# Reading the interface of a minibinder against a PAS domain

The surface covered by the binder lay along an exposed strand edge of a PAS domain-containing protein from Nocardiaceae. It offered backbone groups for strand pairing and, beside them, a hydrophobic patch bordered by an arginine. The binder was an 87-residue miniprotein.

Target sequence: MRSDRATTLHDGSGALAFYNSACSNLLGYDSGELALLGSSAVLHPADTEALADATARAYAALDGSADARLRLVHKDGGAVEVDLELSRVQVGDRRYLLVESTPVAPAA

Starting binder: MEILSVEEVINLLEFLIKKFKVEYLDVDVNDDDDIVRFIITMKNEDDPTNNWYLLVEIEKEDLELLKELIKKLAKKKGKRVRIRNLD

Predicted starting complex, target first:
Amino acid sequence: MRSDRATTLHDGSGALAFYNSACSNLLGYDSGELALLGSSAVLHPADTEALADATARAYAALDGSADARLRLVHKDGGAVEVDLELSRVQVGDRRYLLVESTPVAPAA
Amino acid sequence: MEILSVEEVINLLEFLIKKFKVEYLDVDVNDDDDIVRFIITMKNEDDPTNNWYLLVEIEKEDLELLKELIKKLAKKKGKRVRIRNLD
């Protein structure tokens, strides 16, 4: 069974370095549009601390992973609740944070 | 965004190609004053709705070397590549 989850990779500064079309679909952006906007505009401002905490937990964990539930902002302004799975990833001498997002299903 | 060396970009590309089974690279180069931005769209030809986008920035002096190394990497991996300069 194949599932293409909304996937991003963030560099050491937190900037978006990589993403897939599932991210665009989740947040209502056109294909490639997120590449022009960058990553910081899509986190709900009330959840800045929650993301920072999850990031710190991923870096501290022995297996390099953590999870969180928080909100992203759709292009139309609405909140999109997601479950995040965060993993730290080493590529050469650079450390990245891999983030996979699954929408939390609203009631029927 | 962190500015990468050519080696770091190639390392990242190799990692992503392997992890996500990329079949095709479409490279758009946006050449600004001091910093060159690459947008690398990695495509599976059997699923045109499922693209992956790699965003990297390098020093302008590394531009032509990185283009050559991307072509060499694609040839080594048996992947097709197209590189376009956006003016």
């Amino acid at each position: 069974m194949r599932s293409d989850r909304a996937t991003t990779l963030h560099d050491g500064s937190g900037a978006l370095a990589f993403y897939n079309s599932a991210c665009s679909n989740l947040l209502g952006y056109d294909s490639g549009e997120l590449a022009l906007l960058g990553s910081s505009a899509v986190l709900h401002p009330a959840d800045t601390e929650a993301l920072a905490d999850a990031t710190a937990r991923a870096y501290a964990a022995l297996d390099g992973s953590a999870d969180a539930r928080l909100r992203l902002v759709h292009k139309d302004g609405g909140a999109v609740e997601v479950d995040l799975e965060l993993s730290r990833v080493q590529v050469g001498d650079r450390r990245y944070l891999l983030v996979e997002s699954t929408p939390v299903a609203p009631a029927a | 965004m962190e500015i990468l060396s050519v080696e770091e970009v190639i390392n990242l590309l190799e990692f992503l190609i392997k992890k996500f089974k990329v079949e095709y690279l479409d490279v758009d180069v946006n050449d600004d004053d001091d910093i060159v931005r690459f947008i690398i769209t990695m495509k599976n030809e059997d699923d045109p709705t499922n693209n992956w986008y790699l965003l990297v920035e390098i020093e302008k002096e590394d531009l032509e070397l990185l283009k050559e190394l991307i072509k060499k990497l694609a040839k080594k991996k048996g992947k097709r590549v197209r590189i376009r300069n956006l003016d």

Initially, the binder's third strand paired with target A17 and Y19, its first helix covered target F18, V89, V91 and Y96, and its N-terminal loop met target D11, G12 and R94. Every structure and binding effect here is a model's prediction, presumably a sensible estimate, but never a measurement.

Each mutant was built on the best design so far, called the baseline, and compared with it. Residues belong to the binder unless marked as the target's.

## 1. N51T/W52Y

Predicted affinity rose with N51T/W52Y, which became the baseline. T51 preserved the hydrogen bonds to target S21, as expected for bonds made through backbone. The smaller Y52 ring still lay against target F18 and N20 but no longer reached T7. These contacts left the gain unexplained.

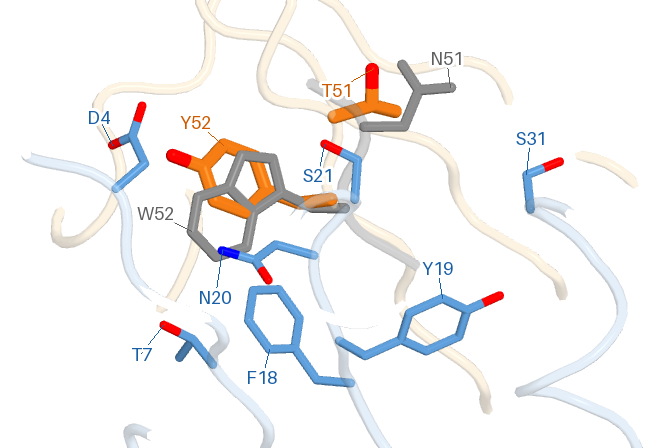
W52Y and N51T near target F18, N20 and S21, with old side chains gray, new ones orange and target residues blue. Here and below, any dashes link polar atoms that lie close in one sampled model; only those that persist from model to model count as bonds in the text.

## 2. F20Y/I39H

F20Y/I39H was superior by the score and was carried forward. Y20 covered target F18 as phenylalanine had, while neither residue at 39 held a steady contact. L55 shifted its packing from target A17 to Y19. A subtle repositioning may have helped, but neither mutation could be credited alone.

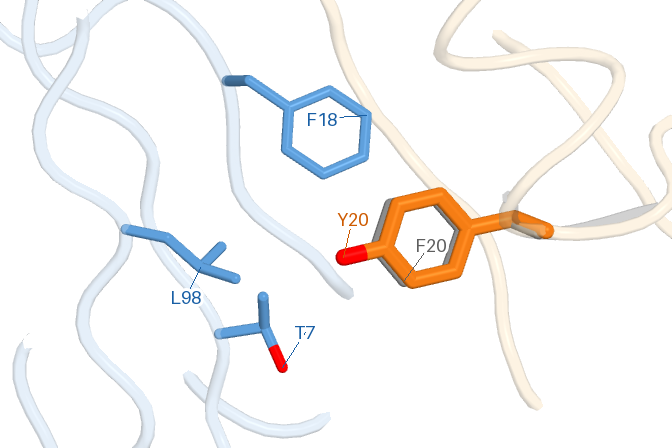
F20Y with target T7, F18 and L98.

## 3. M1S/D47R/Y53D

With M1S/D47R/Y53D, predicted affinity increased, making this the new baseline. S1 gave up methionine's packing on target A15 and A17. In the loop at 47, aspartate had only grazed the target, whereas arginine lay against target M1 and formed a salt bridge with target D4.

D53 kept the strand pairing with target Y19 and hydrogen-bonded to target S31. H39 and Y52 also gained hydrogen bonds, to target Y19 and D4 respectively. Together, these polar contacts may have outweighed the lost packing.

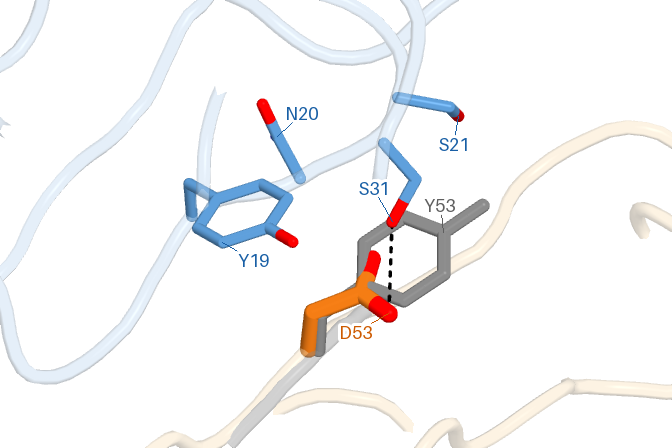
Y53D beside target Y19, N20 and S31.

## 4. E2D/L54G

Predicted affinity fell sharply for E2D/L54G, and the baseline stayed. The shorter D2 retained the salt bridge to target R94 but lost glutamate's hydrogen bonds and packing at target D11 and G12. L54 had hardly contacted the target, but glycine may have loosened the third strand. Y20 also left target F18.

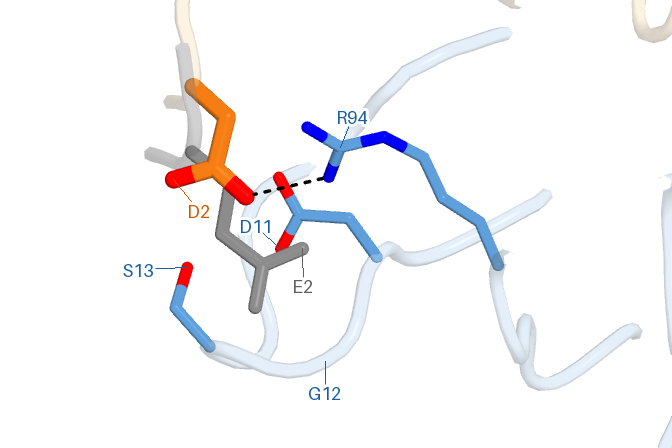
E2D with target D11, G12 and R94.

## 5. Y20S/Y52F

Y20S/Y52F was far inferior by the score and was dropped. Serine in the helix no longer reached target F18. F52 still covered that ring but lacked the hydroxyl that had bonded to target D4, and R47's salt bridge vanished too. Both aromatic packing and polar anchoring had been eroded.

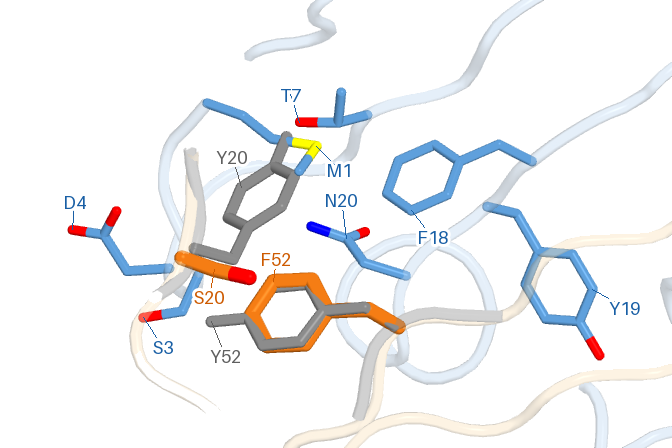
Y52F and Y20S around target D4, F18 and N20.

## 6. F15W/N50I

F15W/N50I left predicted affinity about unchanged, so the baseline was retained. The larger helix residue W15 added target L9 to its contacts with V89 and V91, and I50 in the loop settled against target N20. More contact brought no evident benefit.

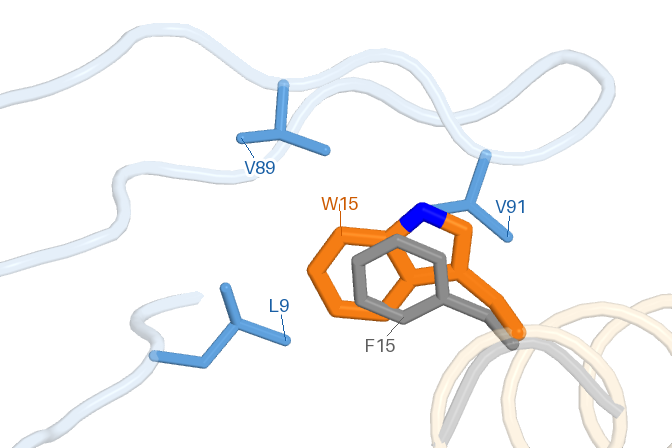
F15W beside target L9, V89 and V91.

## 7. R47I/N50Q

By the score, R47I/N50Q was level with the baseline and did not replace it. Isoleucine lost both the packing on target M1 and the salt bridge to target D4, while Q50 remained peripheral, like asparagine. The bridge therefore appeared dispensable, perhaps because water competes well for exposed charges.

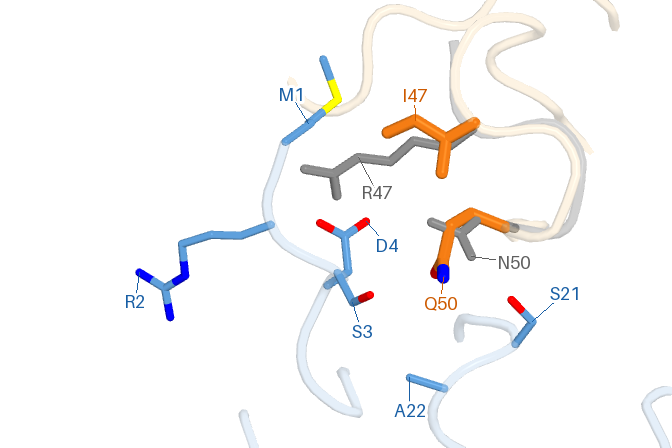
N50Q and R47I near target M1, D4 and S21.

## 8. N11F/L16A

N11F/L16A caused a large decrease in predicted affinity and was discarded. F11 gained packing on target V91, but A16 only brushed target F18, which leucine had covered. L12 lost target Y96 and F15 lost target V91, suggesting that the helix sat less snugly on the hydrophobic patch.

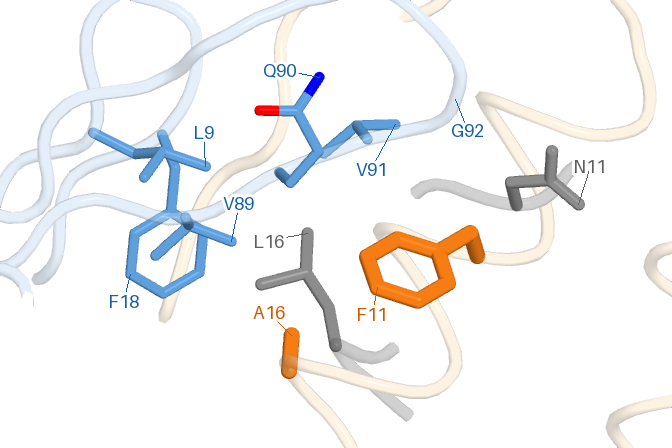
N11F and L16A with target F18 and V91.

## 9. E2D/L12P

Predicted affinity fell steeply with E2D/L12P, which was not kept. D2 again held target R94 without the hydrogen bonds to D11 and G12. L12 had rested on target V91 and Y96, whereas proline made only glancing contact with the latter and probably disturbed the helix.

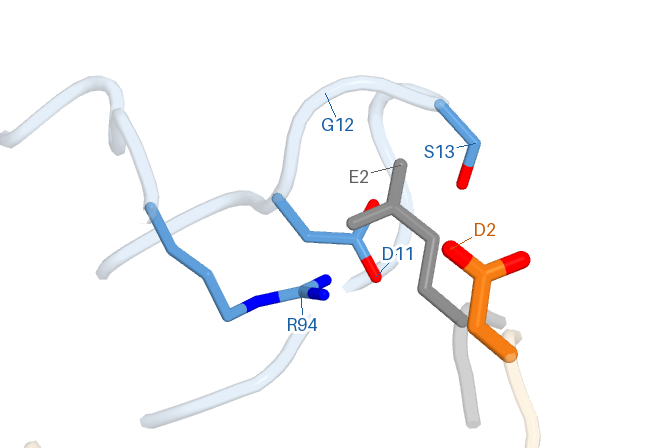
E2D next to target D11, G12 and R94.

## 10. L4A/L12E/T49D

L4A/L12E/T49D was inferior by the score, leaving the baseline in place. A4 still touched target R94, and loop position 49 stayed marginal. E12 gained a salt bridge to target R94 and a hydrogen bond to target Y96, but E8 lost its own bridge to that arginine. One ion pair had replaced another, plausibly at the cost of putting a charge against target V91.

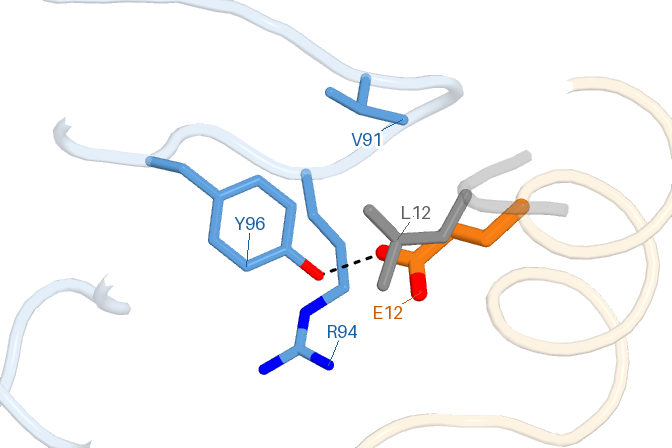
L12E among target V91, R94 and Y96.

## 11. L4F/L12D

For L4F/L12D, predicted affinity decreased greatly, and the mutant was set aside. The model could not place it reliably, so its contacts were unknown. A short, charged aspartate probably suited leucine's site on target V91 and Y96 poorly, although added bulk at 4, beside target R94, could also have contributed.

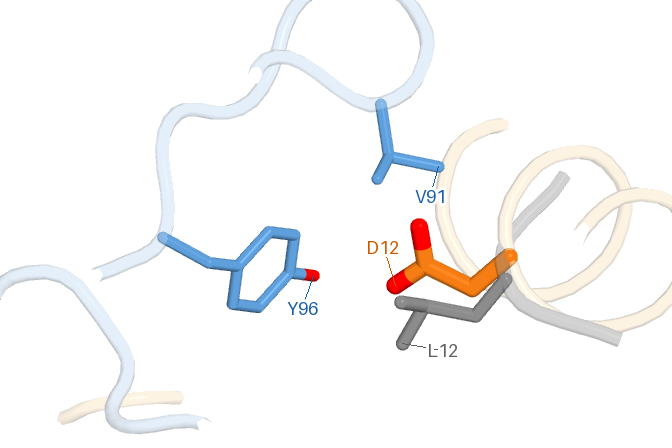
L12D near target V91 and Y96, with the mutant laid onto the baseline's pose.

## 12. L12A/D53N

Predicted affinity fell with L12A/D53N, and the baseline stood. Alanine lost steady contact with the target, and F15 came away from target V89 and V91. N53 maintained the pairing with target Y19 but lost the bond to S31. The thinner hydrophobic contact seemed the likelier cause.

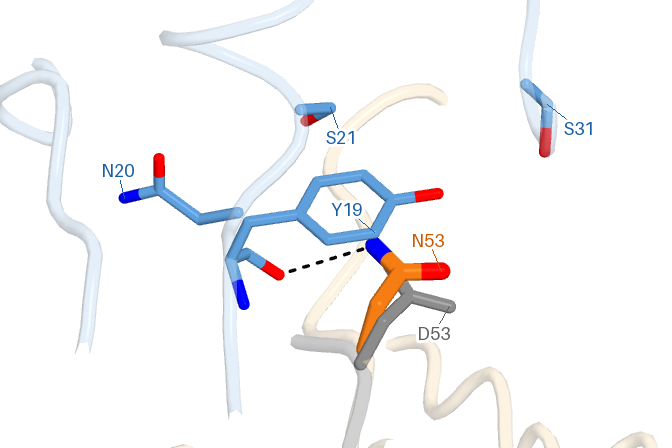
D53N with target Y19 and S31.

## 13. H39V/D53V

H39V/D53V made little difference to predicted affinity and was not adopted. The valines removed side-chain hydrogen bonds from 39 to target Y19 and from 53 to target S31. V53, well suited to a strand, still paired and packed with target Y19. Those two polar bonds thus appeared optional.

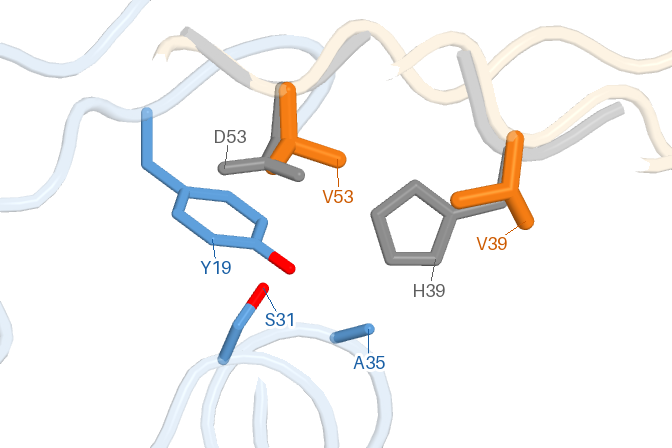
D53V and H39V near target Y19, S31 and A35.

## 14. L12V/H39F/L55I

L12V/H39F/L55I proved greatly inferior by the score and was abandoned. V12 touched target Y96 but no longer V91. F39 lost the bond to target Y19, while I55 preserved leucine's contacts. E2's packing and I3's backbone bond to target R94 also went, so the shorter residue at 12 may have unsettled the neighboring loop.

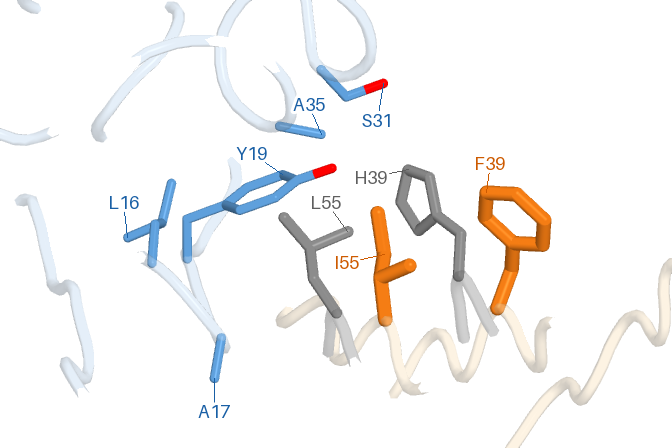
L55I and H39F beside target A17, Y19 and A35.

## 15. H39T/T51H

With H39T/T51H, predicted affinity decreased, so neither mutation was kept. H51 retained the backbone bonds to target S21 and added packing there. T39 lost the bond to target Y19, and D53 switched its side-chain bond from target S31 to Y19. Since mutant 13 had tolerated similar losses, the contacts gave no clear explanation.

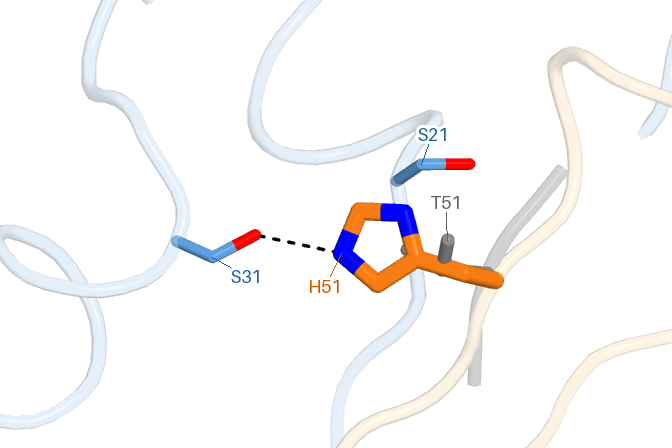
T51H near target S21 and S31.

## 16. S1T/N50D/D53P

S1T/N50D/D53P produced a large fall in predicted affinity and was rejected. No trustworthy binding arrangement emerged. Positions 1 and 50 had been peripheral, but 53 had paired with target Y19. Proline lacks a backbone amide hydrogen and distorts strands, making it the chief suspect.

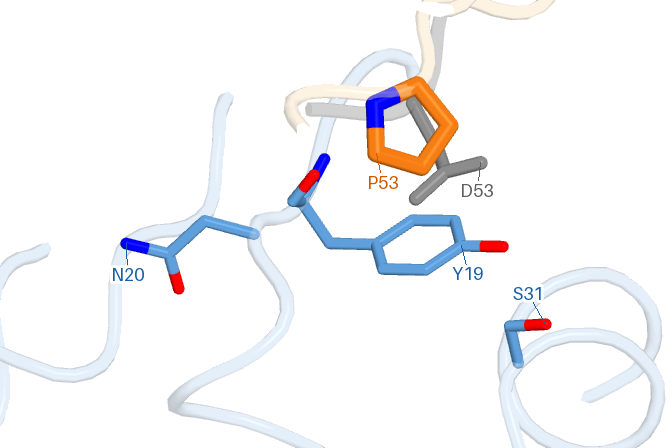
D53P with target Y19, N20 and S31.

## 17. E2L/Y52K/D53W

E2L/Y52K/D53W was inferior by the score, and the baseline remained. L2 packed on target D11 and A15 but lost the hydrogen bonds and the bridge to target R94. K52 kept only target F18. W53 stayed paired and spread across target Y19, N20, S21 and S31, which apparently did not compensate.

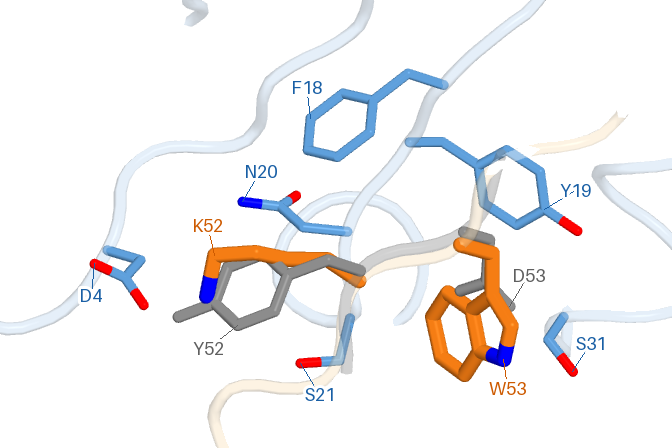
D53W and Y52K around target F18, Y19, N20 and S31.

## 18. E2N/L55A

Predicted affinity fell heavily for E2N/L55A, which was not retained. Neutral N2 lost the bridge to target R94, and I3 and L4 also disengaged from that arginine. A55 preserved the backbone bond to target A17 but no longer packed on Y19. The interface had probably weakened at both sites.

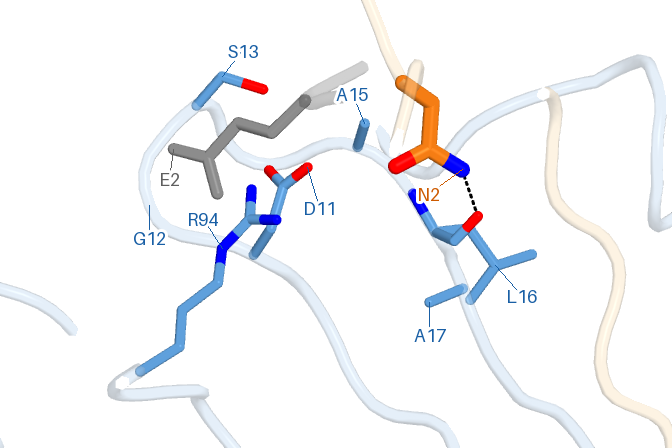
E2N near target D11, G12 and R94.

## What this target wants from a binder

Mutant 3 was the best overall, carrying M1S/F20Y/I39H/D47R/N51T/W52Y/Y53D. Its predicted affinity was far above the start's, and its interface was modelled confidently.

Final binder: SEILSVEEVINLLEFLIKKYKVEYLDVDVNDDDDIVRFHITMKNEDRPTNTYDLLVEIEKEDLELLKELIKKLAKKKGKRVRIRNLD

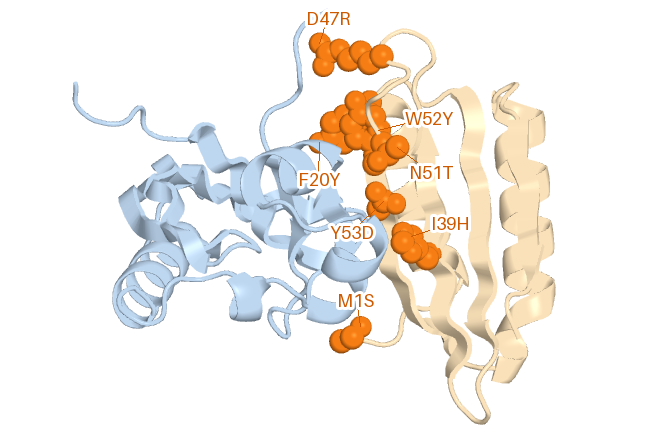
The final complex, with the target pale blue, the binder pale orange and side chains that differ from the start as orange spheres.

Because mutations always came in groups, preferences at single positions remained inferences. The predictions favored backbone pairing of 51, 53 and 55 with target S21, Y19 and A17. Position 53 accepted aspartate or valine, while a leucine at 55 added packing on target Y19 and A35.

They also favored thorough coverage of the hydrophobic patch: leucine at 12 on target V91 and Y96, an aromatic at 15 on target V89 and V91, and L16, Y20 and Y52 around target F18. Glutamate at 2 had the reach to engage target D11, G12 and R94 together, with I3, L4 and E8 also holding that arginine. Side-chain contacts from 39, 47 and 50 appeared less important.

The predictions argued against replacing E2, shrinking or charging L12, trimming the side chains around target F18, and putting proline or glycine into the pairing strand.